Q: The target is a GTP-binding protein from a Candidatus Lokiarchaeota archaeon, with this sequence: MYDANFKIILFGDETEGKKILTHKYMINLFTSSQADTLGVDFEVKSLSVNGFKVKLQIWDISGDRRFRDLLPTYISHARGGLFVYDVSEKSSLTNINFWLSLIKNVLKKDEIFPIVAVGVKPVSINQRQITLEESKVLADLYNLDDILECCTKSGSNIEEMFETLSKIIIERSPLPIEPINSIDKQKTKRNGLYAKKKSKKKKKKRKSNH

The starting design is a 63-residue minibinder: LLDLVREALINTLEFRAENGDEVKDDVAEFKEQVIEKGRQYGFSDDELRDALREAEEVVRENQ

Co-folded model of the target and the binder:
């Protein structure tokens, strides 16, 4: 049924914006008793990315300090993450170093872990502390892979944040992923979009046993 | 815009100093990354060096 199945994390400080996002758009909120005791909630989402059917396993990670020792376990095996900050609370973006440190400590050296920053607009827009333009600069300085804002009132860009991250994960995957429908029709298009053999074109000047 | 560069440097350096991780490997790489991007935003090398120096002083004062 699915062409790909990814674990991703949804992470960031526990702000009002993050709480509203998860309560309104993460339907399995009735397992929230686990968030209070284990520091994580789970959600499954299906989406289509470039013709691929993707199943996302979403680990909504608590920012509460009580669960700090568990966070490395929750991050383990994730393919990437959505860093949620609240546009009414600038520190929720600038505190990203705590999260990047946790992720770096779990990852293997040079492991690819795409991060898309998501700025949540609160119900009261009058309390904005950081503009999207400023957030884009900071995300770039922290070398994040993309950034967008979503609106919990209208639902604007909620689906796009998942699509954006999933697209980046697929583009950077070392393993090819084929649509489920292509198994029966794959011989229709075999025109060699990629190089077949790469070893013979490379320059070899170091040393040869030949 | 320069104040955002300085803020990112302060926040990162303070975090790594406070947490006792193997900060030196990542600190040098982060500083280089921020300086490079700062040049892309049009800041002079003097402005970027001053921002870095100021960030390092803030971190030192918190020790």
């Amino acid at each position: 049924m699915y062409d790909a199945n990814f674990k991703i994390i949804l992470f960031g400080d526990e702000t009002e914006g993050k709480k509203i996002l998860t309560h309104k758009y993460m339907i399995n909120l009735f397992t929230s008793s686990q968030a209070d005791t284990l520091g994580v909630d789970f959600e499954v989402k299906s989406l289509s990315v470039n013709g691929f059917k993707v199943k996302l396993q979403i680990w909504d990670i608590s920012g509460d300090r009580r669960f700090r020792d568990l966070l490395p376990t929750y991050i383990s095996h994730a393919r990437g993450g959505l860093f949620v900050y609240d546009v009414s609370e600038k520190s929720s973006l600038t505190n990203i170093n705590f999260w990047l440190s946790l992720i770096k400590n779990v990852l293997k050296k040079d492991e690819i872990f795409p991060i898309v920053a998501v700025g949540v607009k609160p119900v009261s827009i009058n309390q904005r502390q950081i503009t999207l333009e400023e957030s884009k600069v900071l995300a770039d300085l922290y070398n994040l892979d993309d950034i967008l804002e979503c609106c919990t009132k209208s639902g604007s860009n909620i689906e796009e944040m998942f699509e954006t991250l999933s697209k980046i994960i697929i583009e950077r995957s070392p393993l090819p992923i084929e649509p489920i429908n292509s198994i029966d029709k794959q011989k229709t298009k075999r025109n060699g979009l990629y190089a077949k053999k790469k070893s013979k074109k490379k320059k070899k000047k170091r040393k040869s046993n030949h | 815009l320069l104040d955002l560069v300085r803020e990112a440097l302060i926040n990162t350096l303070e975090f790594r100093a406070e947490n006792g991780d193997e900060v030196k490997d990542d600190v040098a790489e982060f500083k280089e990354q921020v300086i490079e991007k700062g040049r892309q935003y049009g800041f002079s090398d003097d402005e970027l060096r001053d921002a870095l120096r100021e960030a390092e002083e803030v971190v030192r004062e918190n020790q």

Where do they meet?

A: The binder's first two helices lie against a mostly helical target surface, where hydrophobic V137, L138 and L141 sit among polar residues such as N97, K104, E134 and D140. All structures and outcomes here are predictions, and real binding may differ.

Q: Binder A8, in helix 1, rests against target L141. What does A8G do?

A: It comes out far behind the start in the prediction, with no reliable placement on the target. Glycine removes the contacting methyl group and probably loosens the helix.

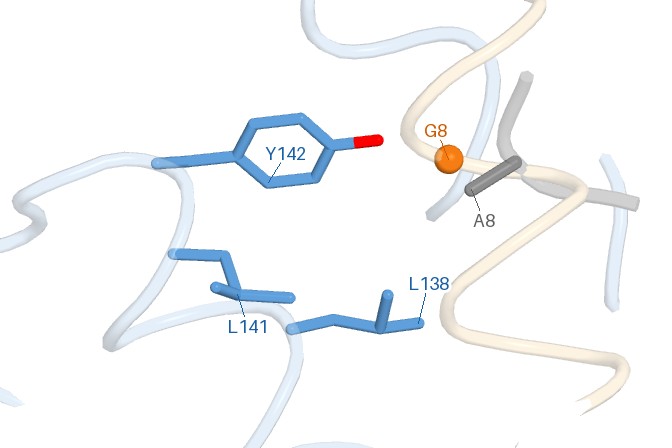
A8G near target L138, L141 and Y142, with the old side chain gray, the new one orange and target residues blue. Throughout, dashed lines are the polar contacts of just the one model drawn; the text goes by what most predictions agree on, which may be fewer bonds.

Q: In helix 2, Q33 hydrogen-bonds to target L141's backbone and touches N143. What about Q33L?

A: The variant falls behind, and its position is uncertain. Leucine's side chain cannot hydrogen-bond, which likely matters at this polar spot.

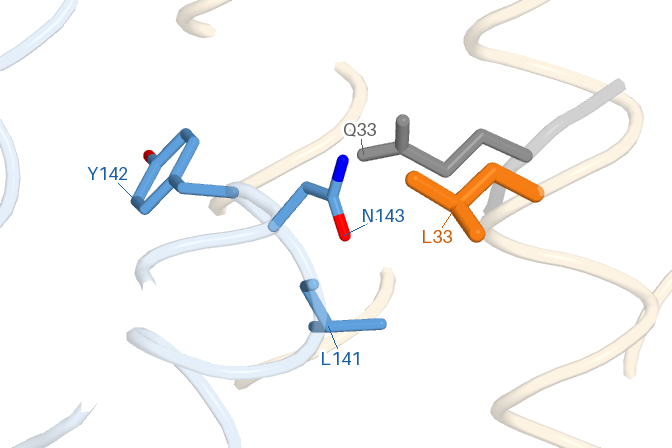
Q33L near target L141, Y142 and N143.

Q: V5, in helix 1, also leans on target L141. How does V5S fare?

A: Far behind, without a dependable docking arrangement. Small, polar serine presumably covers the leucine poorly.

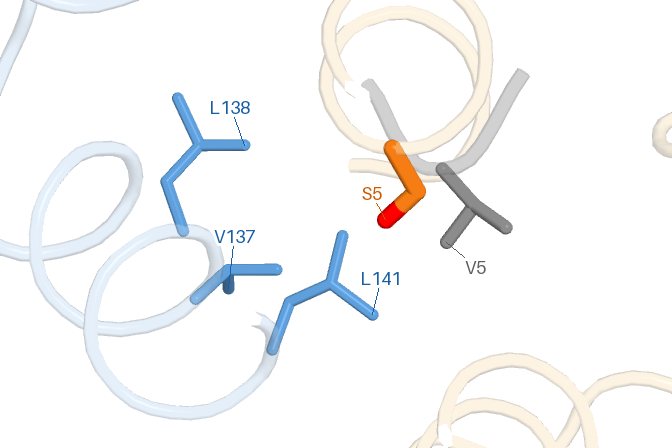
V5S near target V137, L138 and L141.

Q: F15, in helix 1, lies against target N97, F98 and S101. Y41, in helix 2, touches V137 and hydrogen-bonds to D140. What happens with F15S and Y41I together?

A: The prediction puts this variant far behind and cannot place it with confidence. Losing two broad rings and tyrosine's hydrogen bond could explain that, but the substitutions' effects cannot be separated.

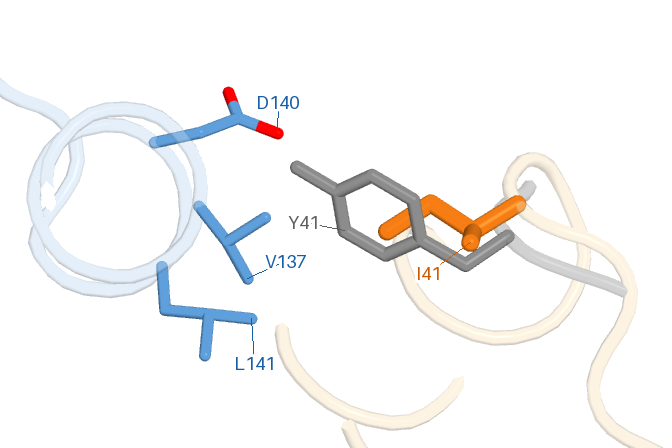
Y41I near target V137, D140 and L141, with the variant overlaid on the earlier design's pose.

Q: K37, in helix 2, forms a salt bridge with target D140, hydrogen-bonds to its backbone and touches L141. And K37D?

A: It lands far behind, with no clear binding position. Aspartate probably repels D140, and is too short to replace lysine's contact with L141.

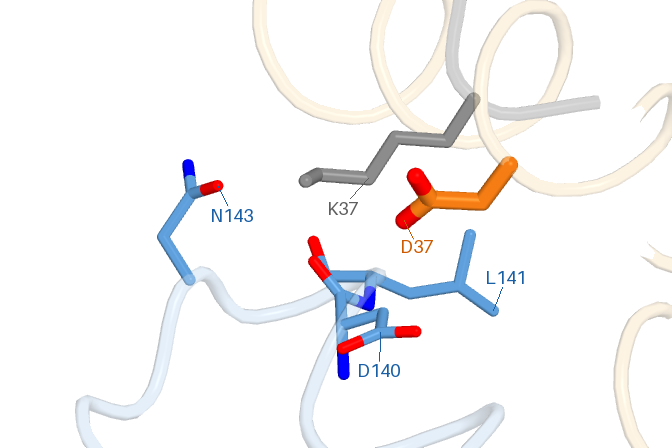
K37D near target D140, L141 and N143.

Q: L4, in helix 1, nestles against target E134, V137 and L138. What if L4F is combined with F15M, replacing the ring beside N97, F98 and S101?

A: That variant comes out behind, its placement unresolved. Both positions stay hydrophobic, so shape may be the issue, though either substitution could be responsible.

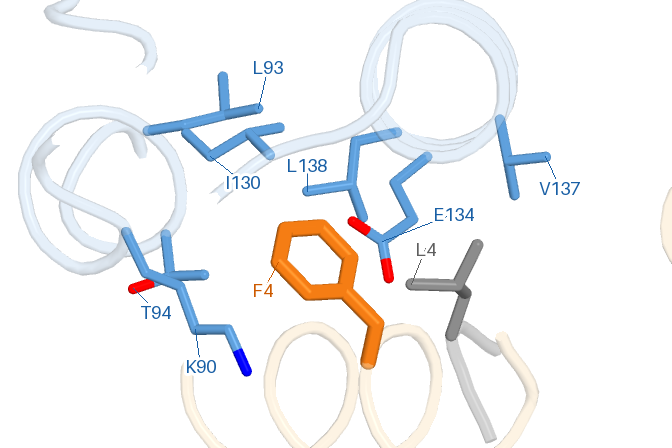
L4F near target K90, L93, T94, I130, E134, V137 and L138.

Q: T12, in helix 1, touches target N97 and hydrogen-bonds to it. What does T12N bring?

A: It comes out ahead in the prediction and becomes the working design. N12 keeps both interactions, while binder E29 gains a salt bridge with target K104. The benefit may come from a small shift in how the helices sit.

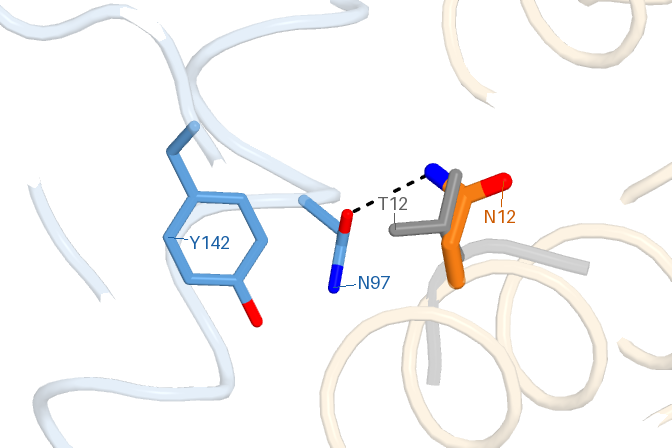
T12N near target N97 and Y142.

Q: In this working design, N11 in helix 1 contacts target T94. How about N11H?

A: It drops far behind, and no trustworthy arrangement emerges. The bulkier ring may not fit where asparagine does.

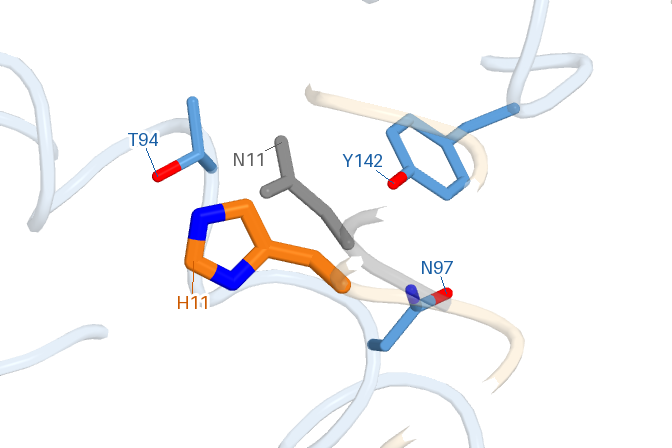
N11H near target T94, N97 and Y142.

Q: What about L4H with N12S, changing the leucine against target E134, V137 and L138 and the asparagine bonded to N97?

A: Together they finish far behind the working design, with uncertain docking. Histidine brings polarity to a largely hydrophobic contact and serine shortens the reach toward N97, but neither is tested alone.

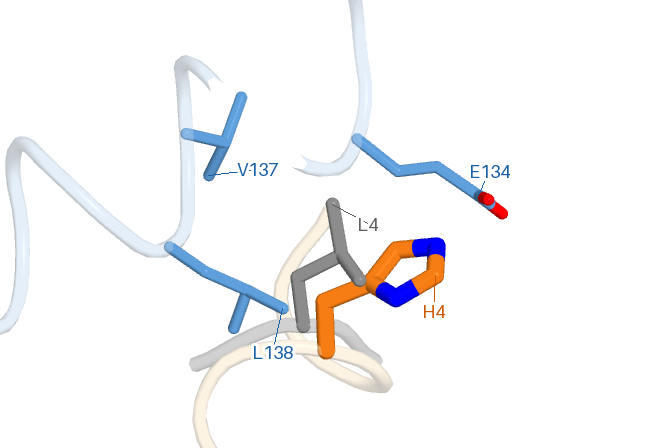
L4H near target E134, V137 and L138, with the variant overlaid on the earlier design's pose.

Q: Y41 touches target V137 and hydrogen-bonds to D140. Where does Y41D end up?

A: Far behind, with no settled position on the target. It removes the ring and puts a negative charge near D140, both plausibly harmful.

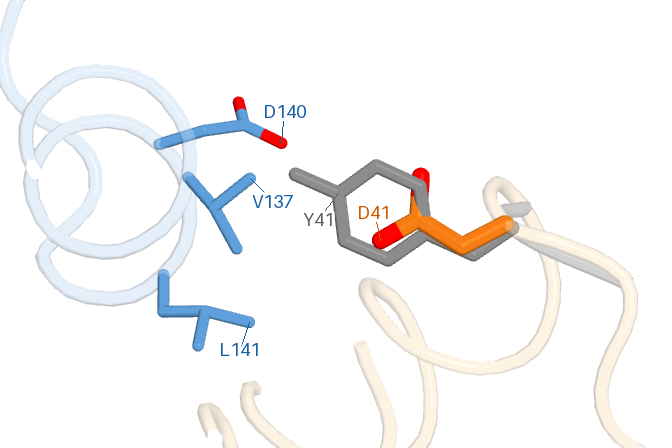
Y41D near target V137, D140 and L141, with the variant overlaid on the earlier design's pose.

Q: V34, in helix 2, only grazes target L141. What follows from V34F?

A: This variant trails far behind and cannot be placed reliably. A large ring may crowd the interface or the binder's own helices.

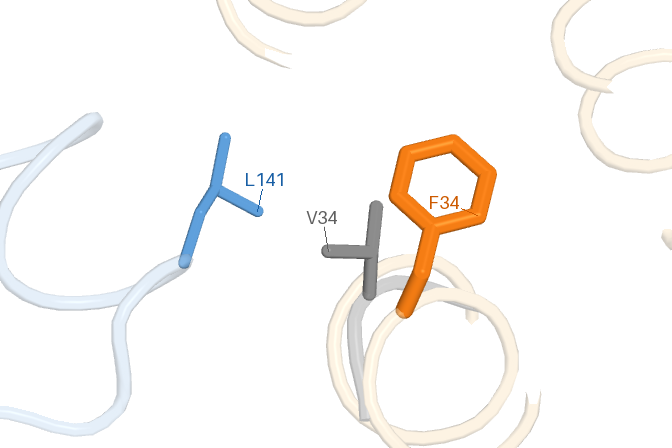
V34F near target L141, with the variant overlaid on the earlier design's pose.

Q: And Y41F, at the tyrosine that meets target V137 and D140?

A: The prediction leaves it far behind, its docking in doubt. Only the hydroxyl is removed, which suggests that the hydrogen bond to D140 matters. The isoleucine and aspartate variants lack that group too.

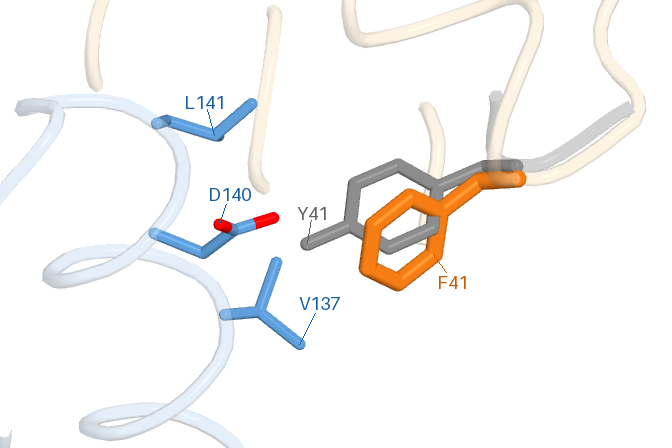
Y41F near target V137, D140 and L141, with the variant overlaid on the earlier design's pose.

Q: Returning to N11, beside target T94, what does N11V do?

A: It comes out far behind, lacking a convincing placement. Since histidine also fares poorly, this position may need asparagine's particular combination of size and polarity.

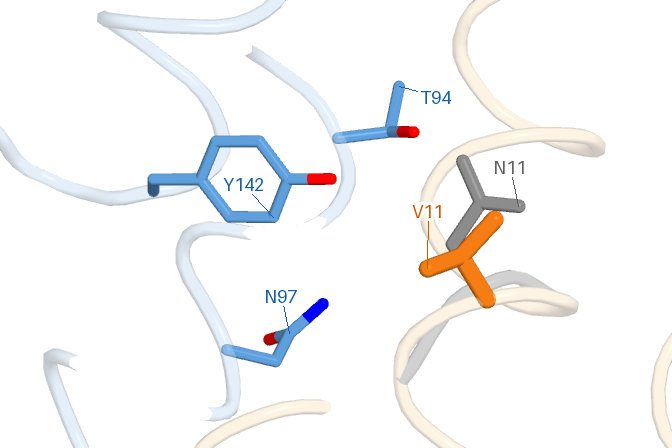
N11V near target T94, N97 and Y142.

Q: D3, in helix 1, has no consistent contact with the target. How does D3Y fare?

A: It moves ahead, joining N12 in the working design. Y3 hydrogen-bonds to target E134, and binder A8 gains contact with Y142. Tyrosine probably helps by offering the glutamate a hydrogen-bond donor in place of a like charge.

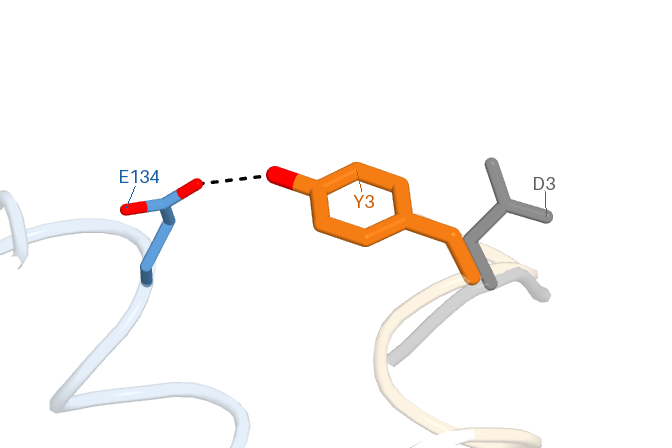
D3Y near target E134.

Q: N12 touches and hydrogen-bonds to target N97, while V58, in helix 3, makes no regular target contact. What about N12I with V58I?

A: The pair comes out ahead in the prediction, and both are kept. I12 loses the hydrogen bond and only brushes N97, while I58 still has no lasting target contact. Binder N11 gains a hydrogen bond to target Y142, and binder D26 now touches and hydrogen-bonds to S101. Binder A8 and F30 lose contact with Y142. The substituted residues' own contacts do not explain the gain. The helices may settle differently, but neither substitution can be credited alone.

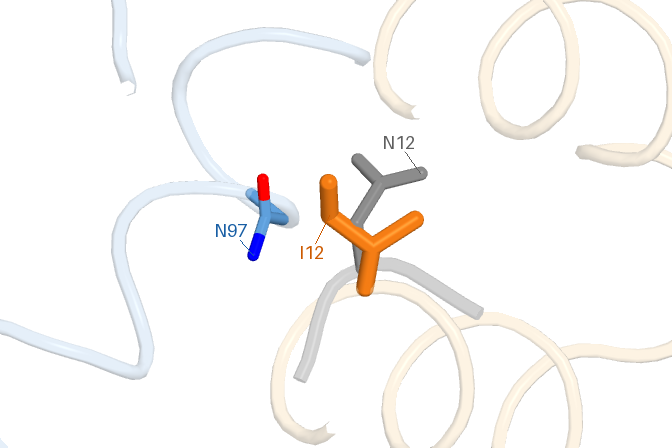
N12I near target N97.

Q: Which design is best overall?

A: That one, carrying D3Y, T12I and V58I relative to the start. It comes out far ahead of the starting design, with a confidently predicted interface.

Its sequence is: LLYLVREALINILEFRAENGDEVKDDVAEFKEQVIEKGRQYGFSDDELRDALREAEEIVRENQ

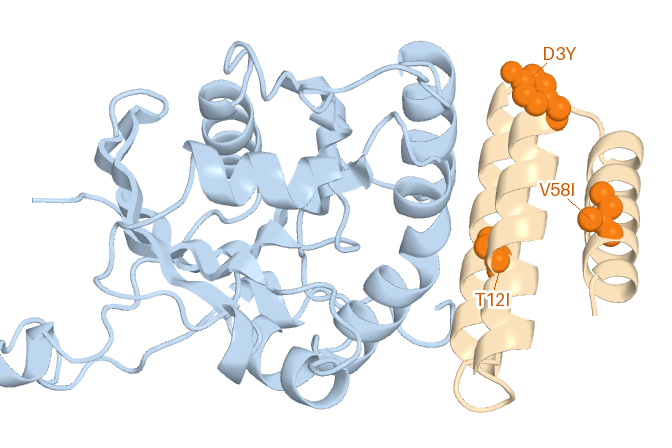
The final complex, with the target pale blue, the binder pale orange and side chains that differ from the start as orange spheres.

Q: What does this target want from a binder?

A: The predictions favor compact hydrophobic side chains over target V137, L138 and L141, supplied by binder L4, V5, A8 and V34. Binder F15 and F30 cover the area around target N97 and S101, though the need for their rings is not tested separately.

Around these, the predictions favor matched polar partners: binder Y41 and K37 for target D140, Y3 for E134, Q33 near N143, and N11 beside T94 and Y142. Binder E7 also pairs with target K90, and D26 and E29 with K104. Position 12 need not hydrogen-bond to N97.

They disfavor negative charge facing D140, removing Y41's hydroxyl, a hydrophobic replacement for Q33, and histidine or valine at position 11. Near target L141, they argue against both shrinking binder V5 or A8 and enlarging V34 to an aromatic ring.